# Designing a Minibinder for a Bacterial YCII-Related Protein

A tryptophan sits on a loop of our target, a bacterial YCII-related domain-containing protein. Beside it runs a helix bearing methionines and then charged side chains, with several strands nearby. We begin with a helical minibinder of 90 residues.

Target: MRVMVLVKATTESEAESAPPEWTAEMMQAMGRFNDDLREAGILLAAEGLQPSRHGKRVAFDGADRTVIDGPFAQTSELVAGYWLWEVRDMDEAVAWVKRCPNPMPVPSEIEIRPLYERRASD

Starting binder: SGINPIQLMMLDDTLKELGGKSLEELRELLPDISIAEARVMIKAARGRAEEAAAGSSPKARRDARSFRRAARLFEELLARLEREEARRRR

Predicted complex (target, then binder):
Amino acid sequence: MRVMVLVKATTESEAESAPPEWTAEMMQAMGRFNDDLREAGILLAAEGLQPSRHGKRVAFDGADRTVIDGPFAQTSELVAGYWLWEVRDMDEAVAWVKRCPNPMPVPSEIEIRPLYERRASD
Amino acid sequence: SGINPIQLMMLDDTLKELGGKSLEELRELLPDISIAEARVMIKAARGRAEEAAAGSSPKARRDARSFRRAARLFEELLARLEREEARRRR
Repeated sequence: MRVMVLVKATTESEAESAPPEWTAEMMQAMGRFNDDLREAGILLAAEGLQPSRHGKRVAFDGADRTVIDGPFAQTSELVAGYWLWEVRDMDEAVAWVKRCPNPMPVPSEIEIRPLYERRASD
Repeated sequence: SGINPIQLMMLDDTLKELGGKSLEELRELLPDISIAEARVMIKAARGRAEEAAAGSSPKARRDARSFRRAARLFEELLARLEREEARRRR
């Protein structure tokens, strides 16, 4: 099964500049984790997102389309980045996320969301 | 703008690839990188090179070389950014 693994944003990841709390040691630890994912055949994709101040929303209301510029409220509901993984089940996904170094210099959350399965060809 | 933990995930895979790029290509990919951020990238690439060099496999040796190339590229970028900073102060 495929899962989206969503790194939830924090005040620190939404900041305008790189805070000094993110270090080369954090990069090294994340690199080892990503190597483990690749070697296990788990890692399908990974992308970082810019802070929400660079984002836009388009609100739909009947025929209306309203553009809303970032930043957006409710920081913990925003996404700072994601992986796409191929795992056997949600228990395996949870086990892998428990091994992940904290991607933030503060307490944070990673959300795991299953994809709808696509119909296999033939 | 800033380097954050999510960019660390992406830059790990990109670090190996960036070692094969030109400085001009790197400047296009990271147009807003700061001097402080370039220093973090150098330290990270060197650290990953040292970790890979501790391994004995052909893959570990290839990875070590790729990370060393990336470290040198970011050192060149840092030197360029420092020259640009000096020009702005004239």

Every structure and every change in binding here is predicted, and none is measured. Each round modifies the running best, initially the starting binder, and is compared with it.

## Helix 1 and helix 4

Would Pro5Phe, Thr14Ser and Lys43Glu together make a stronger or a weaker candidate? Stronger, the prediction says, so this becomes the running best. In binder helix 1, Pro5 rests against the target's Trp22, whereas the larger phenylalanine reaches its Pro19, a natural partner for an aromatic ring. Ser14, in helix 2, gains contact with the target's Arg38. Glu43, in helix 4, stays against the target's Ala24 but gives up the lysine's salt bridge to Glu25. We cannot credit any one substitution.

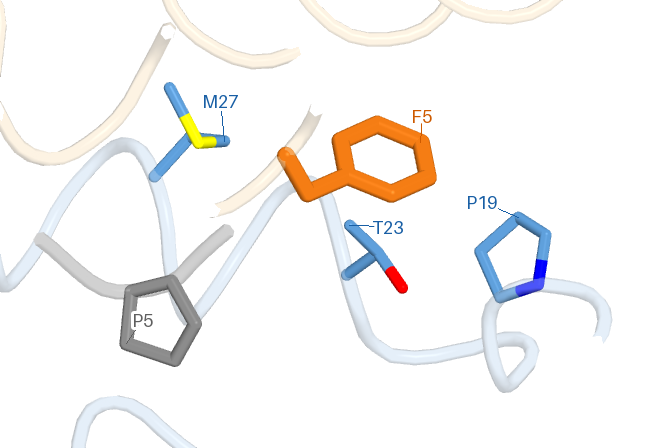
Pro5Phe by the target's Pro19, Thr23 and Met27, with the old binder overlaid on the new pose: old side chain gray, new orange, target residues blue. These views use one predicted model apiece and draw its polar contacts as dashes; the discussion ignores those that don't recur across predictions.

Does the binder attach better after Gly47Phe, Arg48His and Phe67Trp? No, it is predicted to attach far less well, and no reliable pose emerges. Previously, binder Gly47 and Phe67 only graze the target's Gln28 and Asp35, respectively, while Arg48 in helix 4 forms a salt bridge with Asp35. Added bulk or lost charge could be responsible.

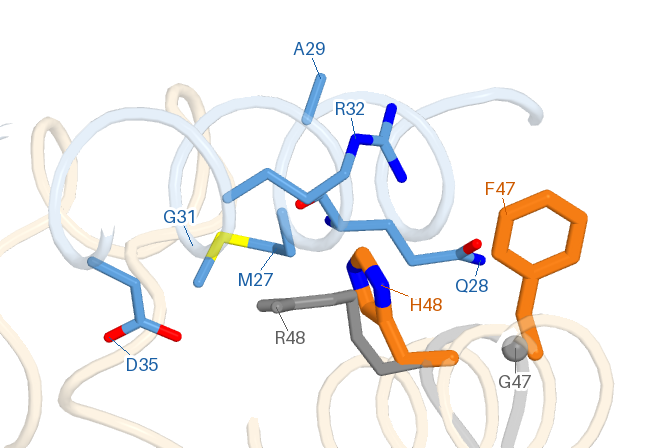
Arg48His and Gly47Phe, superimposed on the earlier pose, near the target's Gln28, Gly31, Arg32 and Asp35.

How does binding shift, if at all, with Ile6Gln, Glu43Thr and Phe67Tyr? Predicted binding shifts sharply downward. Binder Ile6 lies against the target's Ala80 and Met104; glutamine instead hydrogen-bonds to the backbone of its Pro103. Thr43 keeps contact with the target's Ala24, and Tyr67, in helix 5, hydrogen-bonds to its Asp35. Perhaps these bonds cannot repay the lost hydrophobic contact, though nothing isolates that explanation.

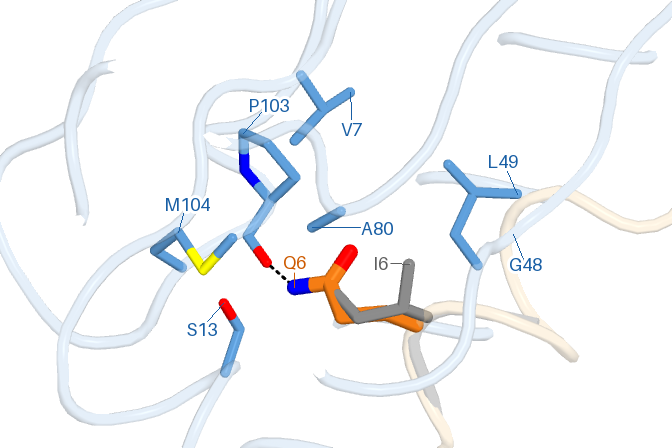
Ile6Gln among the target's Val7, Ala80, Pro103 and Met104.

Which binds more strongly, Glu51Arg or the running best? The running best, by a wide predicted margin. Glu51, in binder helix 4, pairs with the target's Arg32. Arginine pairs with the target's Asp35 instead, the pose moves, and the backbone of binder residues 11 and 12 loses its hydrogen bonds to the target's Arg38. Apparently, salt bridges are not interchangeable.

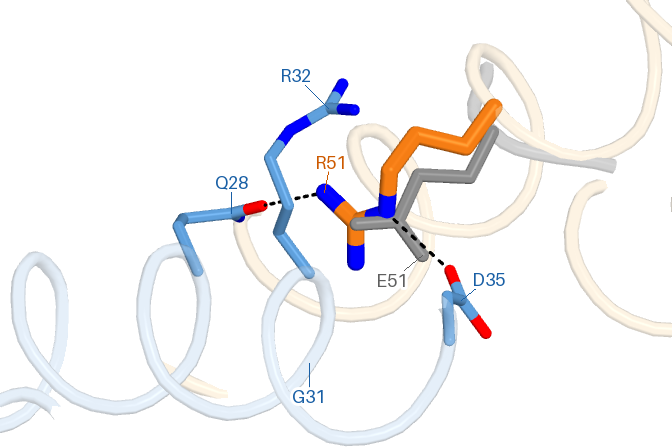
Glu51Arg near the target's Arg32 and Asp35, with the old binder overlaid on the new pose.

Is a variant with Gln7Asn, Glu43Gln and Glu51Lys a stronger or a weaker candidate? Weaker, by prediction. Binder Asn7 sits closer against the target's Gly48, and Gln43 trades contact with the target's Ala24 for a hydrogen bond to its Gln28. Lys51 loses the bridge to the target's Arg32 and merely brushes its Glu39. That fits the previous round, although the other substitutions may contribute.

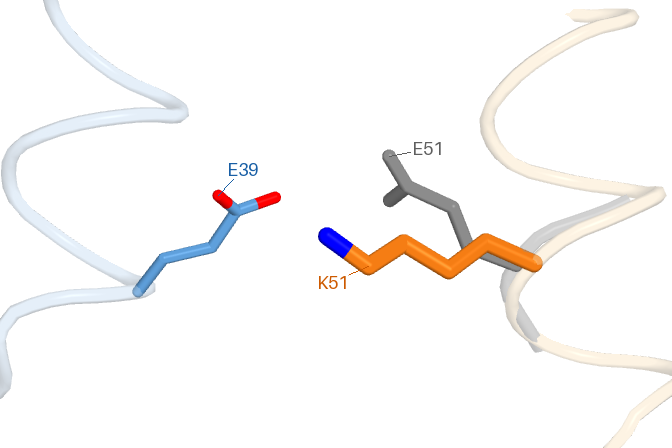
Glu51Lys and the target's Glu39, with the old binder overlaid on the new pose.

## From helix 1 into helix 2

Does Ser14Pro help the binder attach? No, it is expected to attach less well. Binder Ser14 touches the target's Arg38, while proline finds no steady partner, and the backbone bond from binder Leu11 to that arginine disappears too. Lacking an amide hydrogen, proline may disturb this part of helix 2.

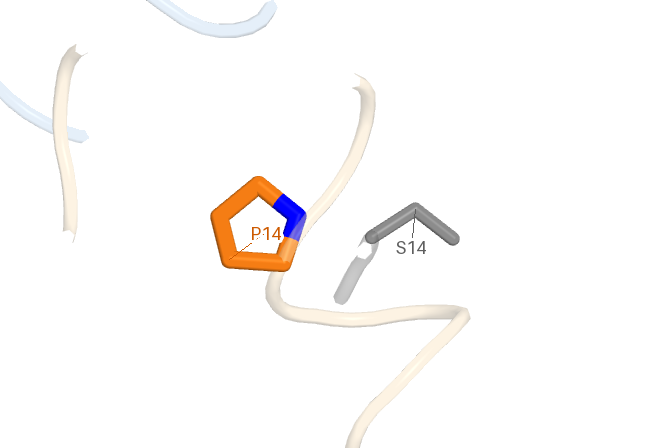
Ser14Pro, with the old binder overlaid on the new pose and no target residue near enough to draw.

How does binding shift with Leu8Ile? In the prediction it hardly moves, so we keep leucine. Either side chain in binder helix 1 lies against the target's Met27. They are equally large and similarly hydrophobic, and this contact seems to tolerate the different branching.

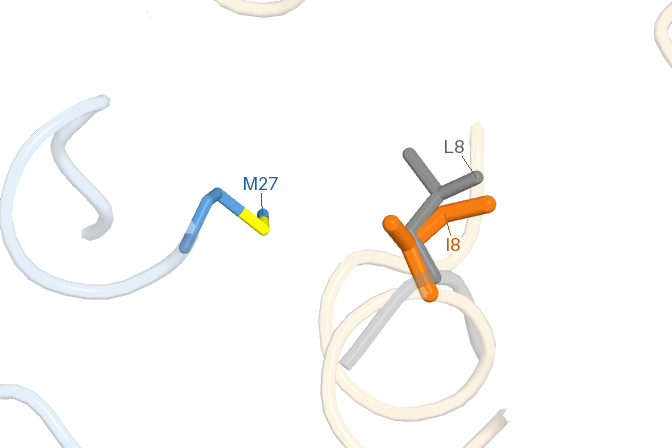
Leu8Ile beside the target's Met27.

Set Leu11Asp against the running best: which binds more strongly? The variant is predicted to, and we carry it forward. Leu11, in the binder's loop after helix 1, holds the target's Arg38 through its backbone. Aspartate forms a salt bridge with that arginine and touches the target's Ala46. Binder Gln7 also gains a hydrogen bond to the target's Glu47. Matching the nearby positive charge plausibly helps.

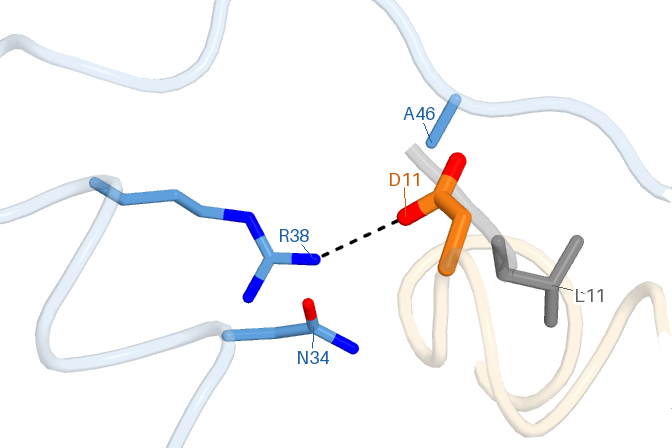
Leu11Asp with the target's Asn34, Arg38 and Ala46.

Would Asp12Pro give a stronger or a weaker candidate? Stronger, as modelled, and it becomes the running best. In that same loop, binder Asp12 touches the target's Gly31 and bridges to its Arg38, but also sits near its negatively charged Asp35. Proline instead nestles against the target's Asn34 and Arg38, and binder Asn4 gains a hydrogen bond to the target's Glu16. Removing the repulsion and stiffening the loop may outweigh the lost bridge.

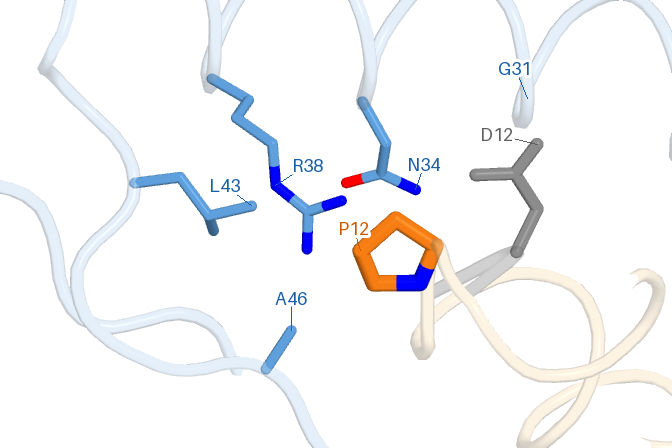
Asp12Pro near the target's Gly31, Asn34 and Arg38.

## Facing the target's helix, loop and strands

Does the binder attach better after Arg48Thr? No, predicted attachment is far poorer. Binder Arg48 stretches past the target's Gln28 and Gly31 to pair with its Asp35. Threonine, short and neutral, only skims Gln28. This isolated substitution suggests that reach, positive charge or both matter here.

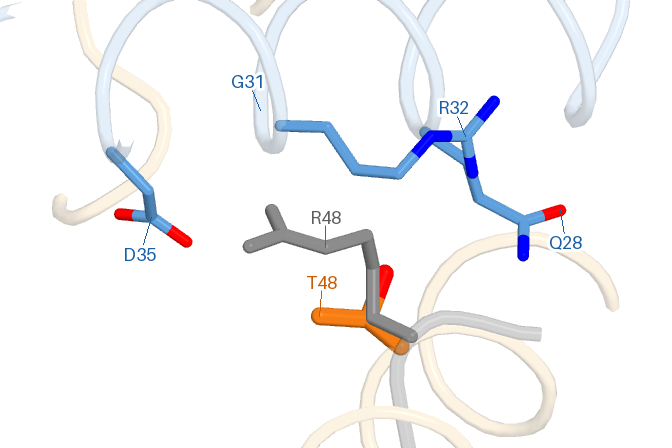
Arg48Thr facing the target's Gln28, Gly31, Arg32 and Asp35.

Where does binding go with Phe5Glu, Val40Tyr and Glu43Gln? Steeply downward in the prediction, with no dependable pose. In the running best, Phe5 meets the target's Pro19, Trp22 and Met27; Val40, in helix 4, meets its Pro19, Thr23 and Ala24; and Glu43 touches its Ala24. A charge in the hydrophobic patch or a large ring in valine's place could each be disruptive, but we cannot separate the effects.

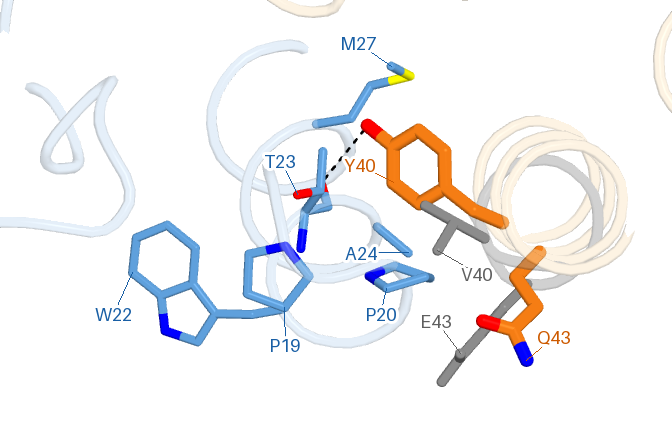
Val40Tyr and Glu43Gln by the target's Pro19, Trp22, Thr23 and Ala24.

Which holds the target more strongly, Glu37Gln or the running best? The running best is computed to be far stronger. Glu37, in binder helix 4, leans on the target's Pro19, whereas glutamine hydrogen-bonds to the backbone of its Ala18. Binder Asn4, Phe5 and Ile6 lose contact with the target's Glu16, Pro19 and Ser13, respectively. The contacts do not really explain why so mild a substitution does so much.

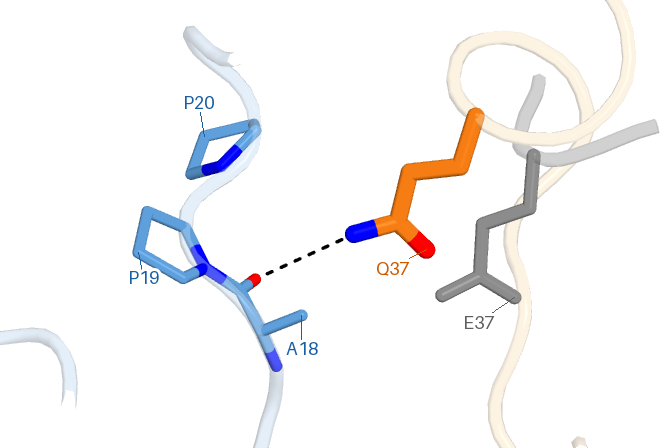
Glu37Gln beside the target's Ala18, Pro19 and Pro20.

Is Gln7Leu a stronger or a weaker candidate? Much weaker, the prediction says. From helix 1, binder Gln7 hydrogen-bonds to the target's Glu47 and to the backbone of its Gly48, both on a strand. Leucine's side chain cannot make such bonds and scarcely reaches either residue. This spot seems to need a polar partner.

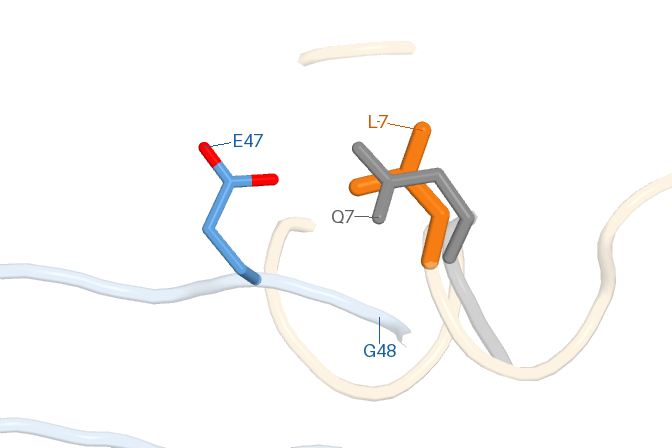
Gln7Leu next to the target's Glu47 and Gly48.

Does attachment improve with Glu37Asp, Arg48Gln and Glu51Leu? No, it is predicted to be much poorer. Binder Asp37 still touches the target's Pro19. Gln48 hydrogen-bonds to the backbone of the target's Met27, and Leu51 lies against its Gly31, Arg32 and Asp35. However, helix 4's salt bridges to Asp35 and Arg32 are gone, a likely cost, though blame cannot be divided.

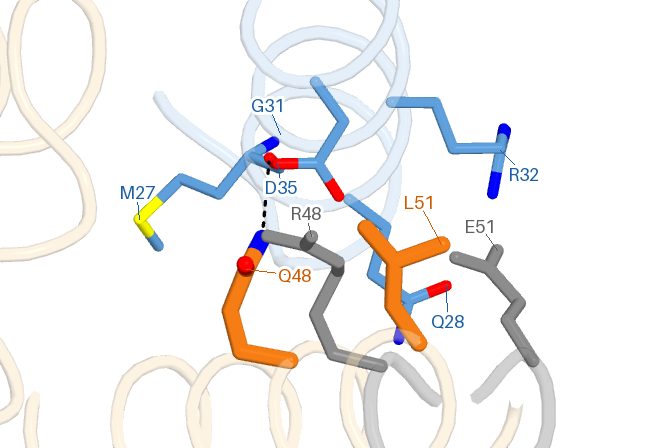
Arg48Gln and Glu51Leu along the target's Met27, Gln28, Gly31, Arg32 and Asp35.

How does binding shift with Phe5Leu, Leu8Ile and Arg48Gln? Predicted binding falls a long way. Binder Leu5 keeps the target's Trp22 and Met27 but misses its Pro19, and Ile8 stays on Met27. Gln48 loses the bridge to the target's Asp35 and hardly contacts its Gln28. Since Leu8Ile alone makes little difference in an earlier design, positions 5 and 48 are the likelier causes.

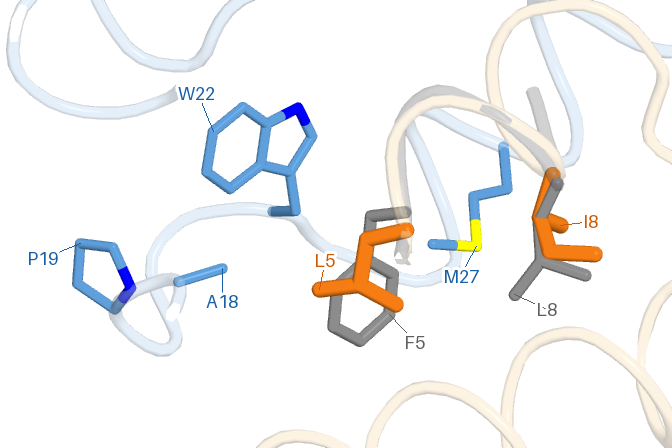
Phe5Leu and Leu8Ile near the target's Pro19, Trp22 and Met27.

Compare Arg48Tyr with the running best: which binds more strongly? The running best, by a large predicted margin. Binder Tyr48 lies against the target's Met27 and Gln28 and hydrogen-bonds to the backbone of Met27, but cannot replace arginine's salt bridge to Asp35. A large side chain alone seems insufficient.

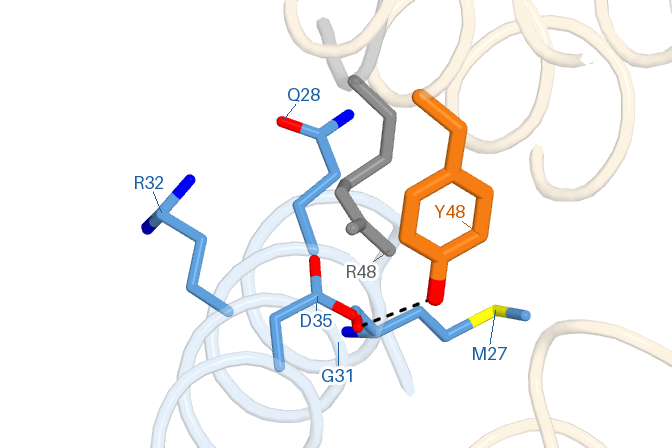
Arg48Tyr opposite the target's Met27, Gln28 and Asp35.

## The whole interface

The best design overall carries Pro5Phe, Leu11Asp, Asp12Pro, Thr14Ser and Lys43Glu. It is predicted to bind far better than the start, with a confidently modelled interface.

Final binder: SGINFIQLMMDPDSLKELGGKSLEELRELLPDISIAEARVMIEAARGRAEEAAAGSSPKARRDARSFRRAARLFEELLARLEREEARRRR

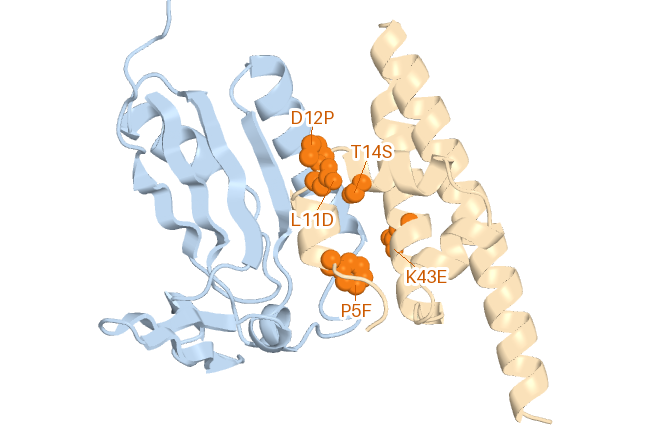
The final complex, target pale blue and binder pale orange, with side chains that differ from the start as orange spheres.

So what does this target want? The predictions favor hydrophobic side chains on binder helix 1: Phe5, Ile6, Leu8 and Met9 around the target's Trp22 and Met27, and Met10 against its strands. Among these, Met9 and Met10 remain untested, and position 8 also accepts isoleucine. Position 7 favors a hydrogen-bonding glutamine over leucine.

Near the target's Arg38, the predictions favor aspartate at binder position 11 and proline at 12, though in the final model it is Asp13 that supplies the salt bridge. On helix 4, they favor Glu37 and compact Val40 by the target's Pro19, Arg48 paired with its Asp35, and Glu51 paired with its Arg32.

They argue against proline at binder position 14, glutamine at 37, a positive charge at 51, and exchanging Arg48 for a neutral residue, even one that makes new contacts.